# A minibinder against a gammaproteobacterial CBS domain-containing protein

Target sequence: MKPQKIPTLAGTLTPFPFQVDCETSISEARDIMNKHDIRHLIVMENRDIAGIITDRDLHHHAALYGGKPDDSLTVKDIYNTNIVVADIHDPLDKVLESMAERHIGSVVVLNKGELAGIFTTTDACKHFAKFIQENETKQPPDMLA

Starting binder: MFYFFSYDEMTEEDDEELEEALRAFREGVRGSTDPEVYRRARREFRRRLRRLQRRILRRRAAA

In silico complex, binder last:
Amino acid sequence: MKPQKIPTLAGTLTPFPFQVDCETSISEARDIMNKHDIRHLIVMENRDIAGIITDRDLHHHAALYGGKPDDSLTVKDIYNTNIVVADIHDPLDKVLESMAERHIGSVVVLNKGELAGIFTTTDACKHFAKFIQENETKQPPDMLA
Amino acid sequence: MFYFFSYDEMTEEDDEELEEALRAFREGVRGSTDPEVYRRARREFRRRLRRLQRRILRRRAAA
């Protein structure tokens, strides 16, 4: 028998268009993050998803090398290859388990092979908080959301 | 789960609405480097997704 119906990623998706080639300079990656006030970039290699680079990765790199970006260094030198790639319809419990087992903070979400967005531990926290609130607060008869 | 929905709960119409929401988001950010354009497109996608979610959950409650 199939297991119980499990929520999909679709309901928790953060749409996210920000991707860079792995040869993108660290300076340019930082500029993109600052300009759009985002903390992640999806890293592409030969049109494949290769990893994710975060603002934390950039800070760690800067601390090791005196705080100055080096235009001879690219995101390929520092991006995180330990990623999960999921489909928008994948069961949420399996995605969460993978994040926990692999100690990763973000998941690339595809729809029919195309980038649809990301799902982060922040997203997980947000949605879990809402889930708890709905289970602790009975829905009033005339306040159905 | 009152907040979440499963793939099996989606009709063809629901899936088409999700596809449209994704397409509208892509079109909304196309060619723009303005951070406010991304933030607005994300807010609109969230509105569409929440409307879809509510429709699915109401149908579950009526079943």

The binder is an N-terminal loop followed by two helices. The loop runs past target residues K5 to T12 and reaches the helix carrying H127 and E134. Binder helix 1 crosses target I88, H89, N111 and K112, and both helices meet the target's proline-rich loop around P15 and P17.

All structures and binding outcomes here come from prediction, not measurement. Each variant is built on and compared with the incumbent, the best design so far, which at first is the starting binder.

## Nonpolar contacts along the loop and helices

The first variant has F to Y at position 5, F to N at 25 and T to G at 33. Binder F5 lies on target A10 and G11, F25 covers target P15 and P17, and T33 hydrogen-bonds to target K35. The set is predicted to weaken binding greatly, and no reliable pose emerges. Losing the ring over the prolines is one plausible cause.

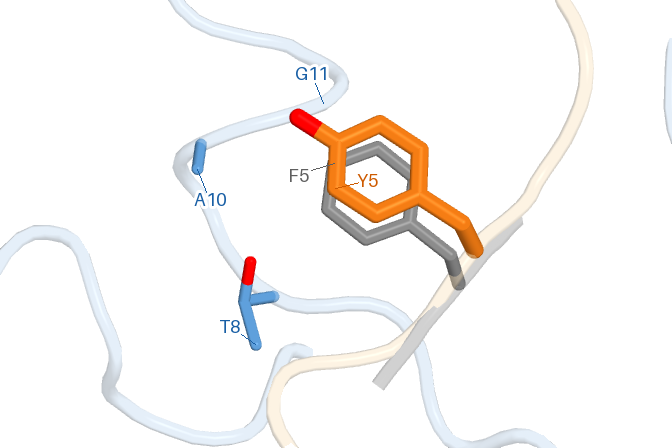
F to Y at position 5 near target T8, A10 and G11, with the old side chain gray, the new one orange and target residues blue. Here and below, any dashes link polar atoms that lie close in one sampled model; a bond that most other predictions lack is treated as absent in the text.

Next come L to I at position 22, T to V at 33 and R to H at 54. Binder L22 rests on target N111, T33 bonds to target K35, and R54 has no lasting contact. The edits seem to hurt predicted binding badly, leaving the pose uncertain. V cannot make the side-chain hydrogen bond of T, which may contribute.

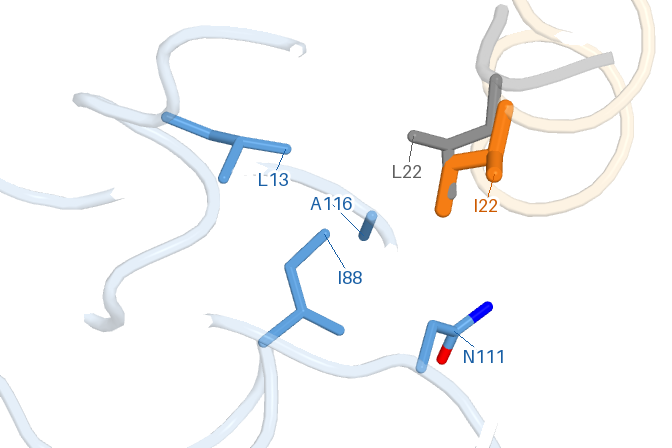
L to I at position 22, with target L13, I88, N111 and A116.

Another variant combines Y to W at position 7, M to E at 10 and Y to H at 38. Binder Y7 and M10 touch target H89, while Y38 lies on target P17 and F18 and hydrogen-bonds to the P15 backbone. It is classed as strongly affinity-reducing in the prediction, with no dependable pose. The shorter H may fail to reach that backbone.

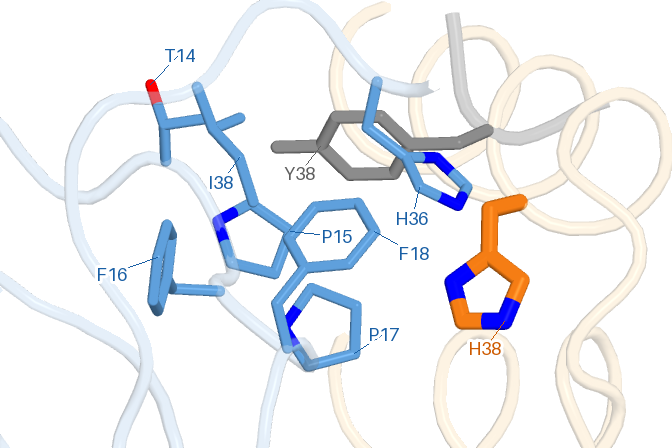
Y to H at position 38, with target P15, P17, F18 and H36.

L to K at position 18 and L to F at 49 replace side chains touching target I88 and G11, respectively. In this binder, the pair sharply reduces predicted binding, and placement becomes uncertain. A charge beside nonpolar I88 or a bulky ring against G11 could be responsible.

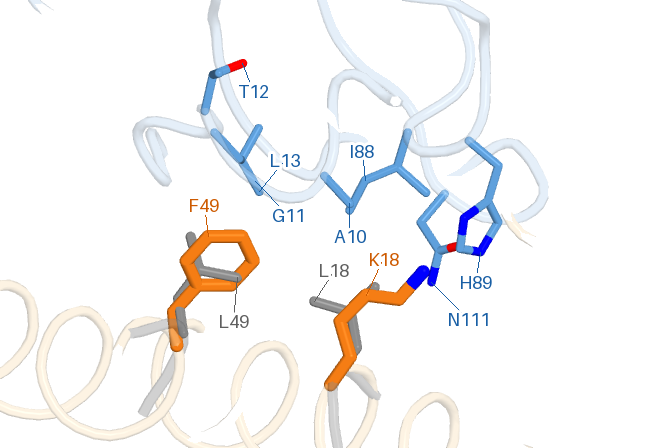
L to K at position 18 and L to F at 49, laid onto the earlier pose, with target G11 and I88.

Y to H at position 7 and L to H at 18 alter the contacts with target H89 and I88. They are expected to weaken binding severely, and no pose is trustworthy. Both make the side chain less hydrophobic, which probably suits this patch poorly.

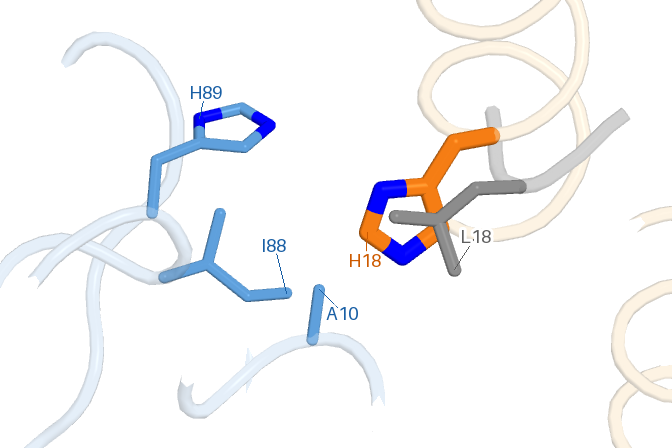
L to H at position 18, with target A10, I88 and H89.

F to L at position 5 accompanies L to F at 49, both originally against target G11. The swap seems very harmful to modelled binding and gives no clear pose. Since both sites stay hydrophobic, shape may matter here.

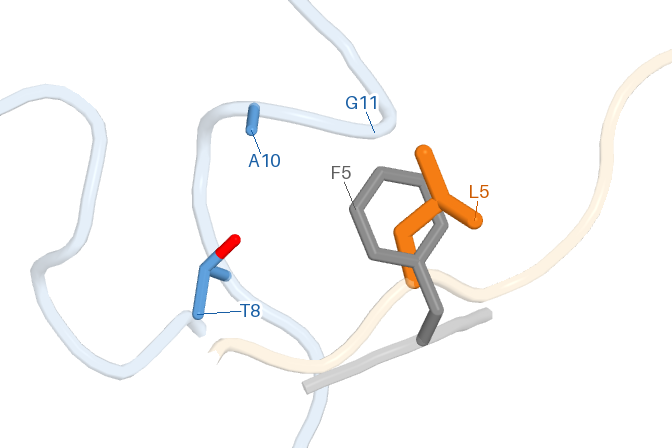
F to L at position 5, with target T8, A10 and G11.

L to M at position 18, L to E at 22 and R to E at 54 change the residues on target I88 and N111, plus one without a steady partner. The predicted classification is strongly affinity-reducing, again without a settled pose. Putting a charge into the packing at position 22 may be costly.

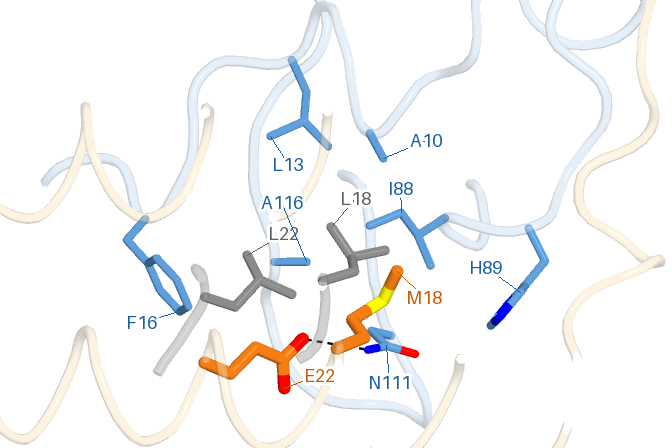
L to E at position 22 and L to M at 18, with target I88, N111 and A116.

## The target's proline-rich loop

F to K at position 25 and V to F at 29 replace two residues on target P17, the first also covering P15. Together they greatly reduce computed binding. The pose shifts: binder K25 finds no stable partner, while F29 meets target F16 and F18 and pairs with the Q19 backbone. Other new contacts form with target F16 and I88, but binder Y3 leaves target H127 and K130. The gains apparently cannot replace the original packing.

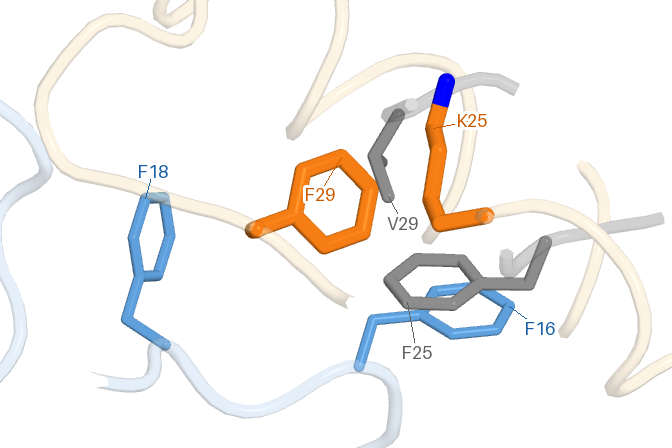
V to F at position 29 and F to K at 25, with the old binder laid onto the new pose, near target F16 and F18.

D to E at position 8 and R to F at 42 affect contacts with target K5 and P15. The pair weakens predicted binding. Binder F42 covers target T14 and P15, but E8 only grazes target K5. Binder Y3 also loses its hydrogen bond to target H127, and F4 leaves target L92, so a loosened N-terminal loop may explain the result.

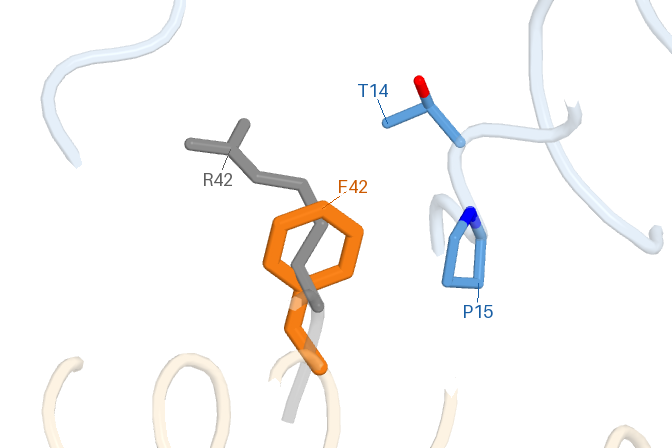
R to F at position 42, with target T14 and P15.

## The N-terminus and polar contacts

F to D at position 2 comes with F to L at 4. Binder F2 rests on target E134, and F4 touches target P7, T12, L92, H127 and F131. The pair seems to help predicted binding and becomes the incumbent. Binder D2 forms a salt bridge with target K138 and a backbone hydrogen bond to E134, despite the nearby like charge. Binder L4 settles on target P7, G11 and T12, and M1 gains target H127. An acid plausibly suits this charged surface better than a ring, though neither edit is tested alone.

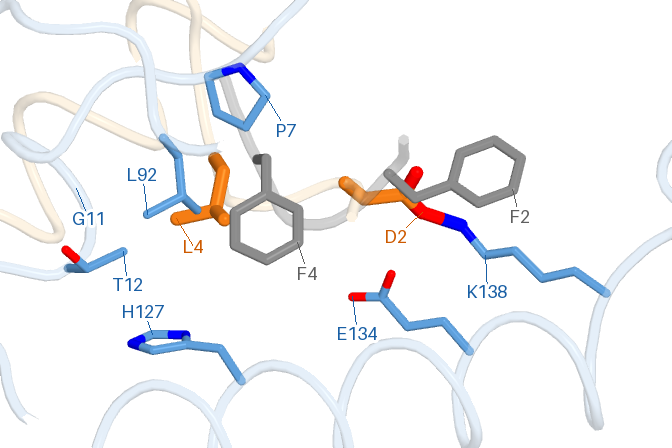
F to L at position 4 and F to D at 2, with target P7, G11, T12, E134 and K138.

V to T at position 29 and T to D at 33 change the packing on target P17 and the hydrogen bonding to K35. The variant is classed as roughly affinity-neutral in the prediction and is not kept. Binder D33 makes a salt bridge with target K35, while T29 hardly reaches target P17. A gain and a loss may cancel.

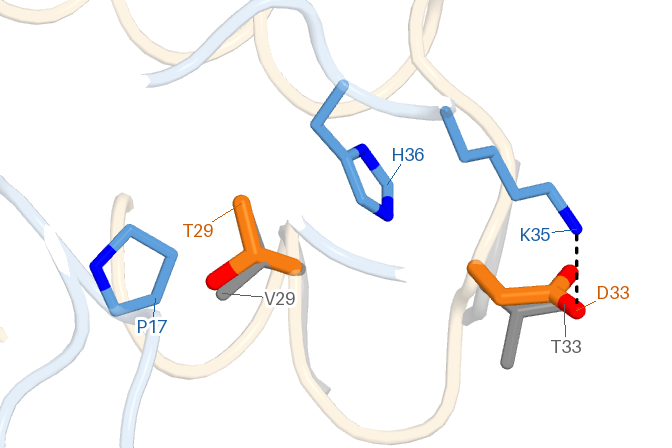
T to D at position 33 and V to T at 29, with target P17, K35 and H36.

The next edits are D to A at position 2, E to A at 9 and M to V at 10. Binder D2 engages target E134 and K138, E9 has no regular partner, and M10 touches target H89. Modelled binding drops steeply, with no credible pose. Removing the salt bridge and shortening the side chain on H89 could both contribute.

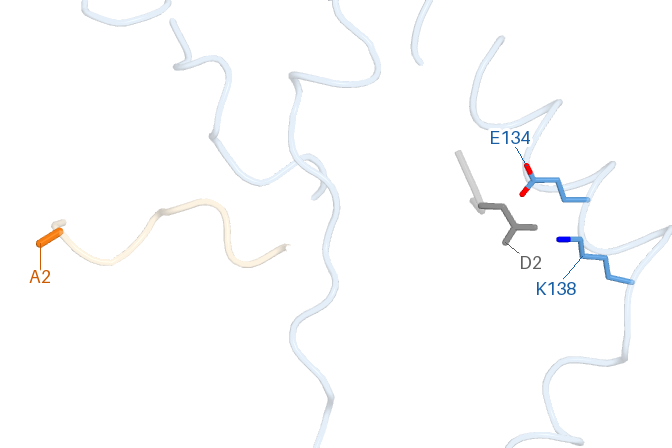
D to A at position 2, laid onto the earlier pose, with target E134 and K138.

E to D at position 19 joins T to D at 33 and Q to K at 53. Binder E19 bonds to target N111 and K112, T33 to target K35, and Q53 to the target G11 backbone. The set strengthens predicted binding and is carried forward as the incumbent. Binder D19 keeps both partners, D33 forms a salt bridge with target K35, and K53 retains its hydrogen bond while also lying against target G11. Binder D15 gains a salt bridge to target K112. Better charge pairing is a likely reason, but no single edit can be credited.

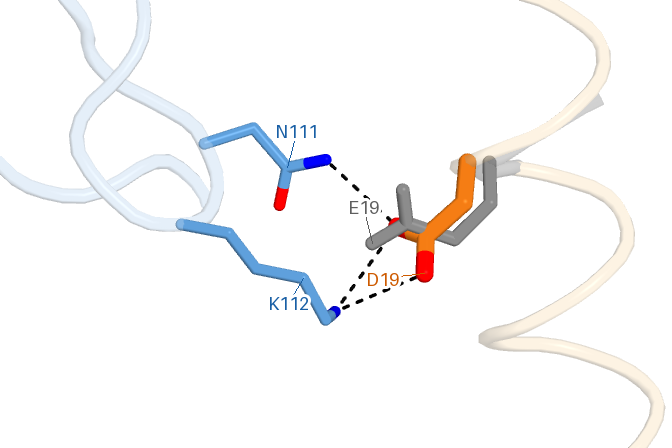
E to D at position 19, with target N111 and K112.

## The binder loop and the helix faces

F to H at position 5 and V to H at 29 replace residues on target A10, G11 and P17. The edits seem to hurt computed binding considerably. Binder H29 still touches target P17, but H5 moves to target K5 and loses its backbone pairing with T8. Binder D2 also leaves target E134, suggesting that F5 helps hold the loop in register.

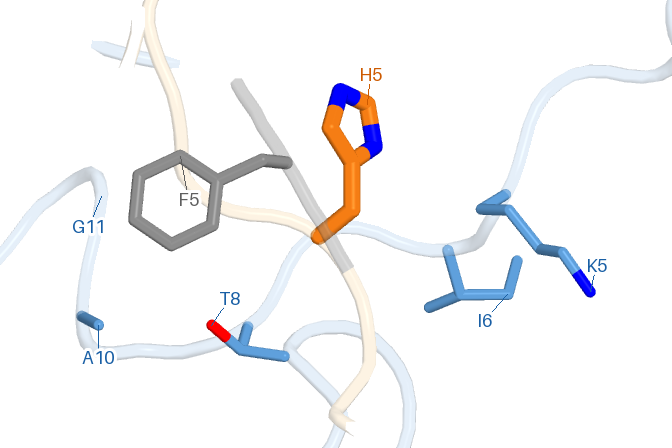
F to H at position 5, with target K5, T8, A10 and G11.

L to H at position 18 and Y to R at 38 alter the residues on target I88 and on P15, P17 and F18. The predicted class is strongly affinity-reducing, and the pose is unresolved. Both edits put more polar groups against nonpolar surfaces, which may explain it.

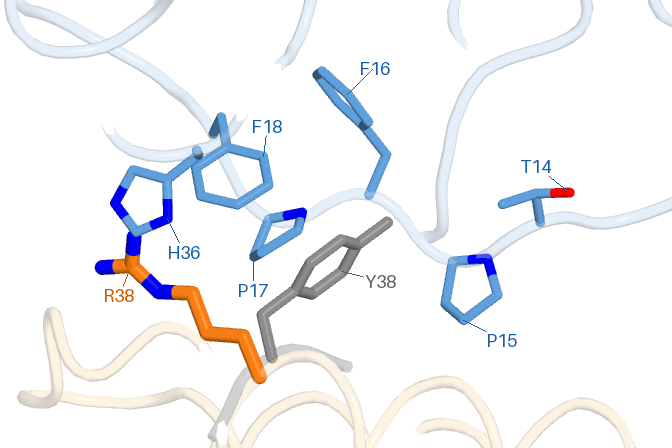
Y to R at position 38, laid onto the earlier pose, with target P15, P17 and F18.

S to E at position 6, V to M at 29 and R to L at 42 change residues touching target K5, P17 and P15, respectively. In this binder, they greatly reduce expected binding, and the incumbent stays. All three contacts persist, and binder E6 adds target I6. Binder D2 loses its packing on target E134, and F45 leaves target L13, but these small changes do not explain so large a fall.

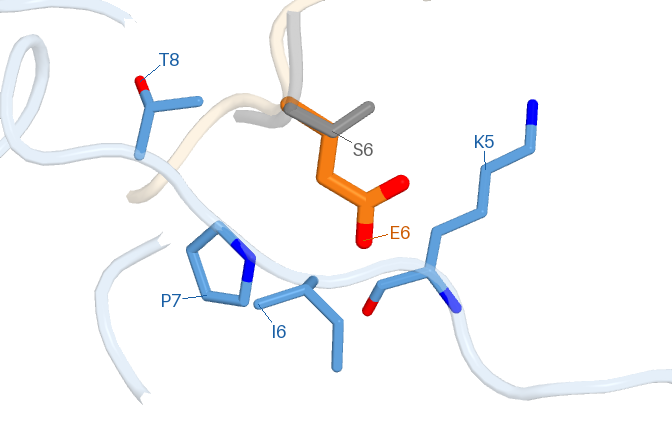
S to E at position 6, with target K5, I6, P7 and T8.

## What the target wants

The best design carries F to D at position 2, F to L at 4, E to D at 19, T to D at 33 and Q to K at 53. It is predicted to bind far better than the starting binder, with a confidently modelled interface.

Final binder: MDYLFSYDEMTEEDDEELDEALRAFREGVRGSDDPEVYRRARREFRRRLRRLKRRILRRRAAA

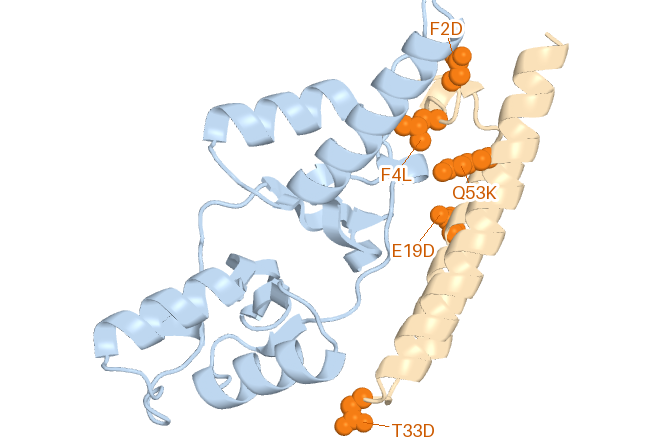
The final complex, with the target pale blue, the binder pale orange and side chains that differ from the start as orange spheres.

The predictions favor acids facing the target's lysines: binder D2 at K138, D15 and D19 at K112, and D33 at K35. They also favor a loop held in place, with binder Y3 bonded to target H127, L4 on target P7, G11 and T12, and F5 on target A10 and G11. Binder K53 bonds to the target G11 backbone.

Along the helices, they favor nonpolar packing: binder L18 on target I88, L22 on target N111 and A116, L49 on target G11, and F25, V29 and Y38 over the target's prolines. Every variant that replaces binder F5, L18, L22, F25, Y38 or L49 fares much worse, though always alongside other edits. The predictions therefore argue against charged or polar replacements, or changes of shape, at these positions, and against new contacts gained at the cost of the N-terminal loop's grip.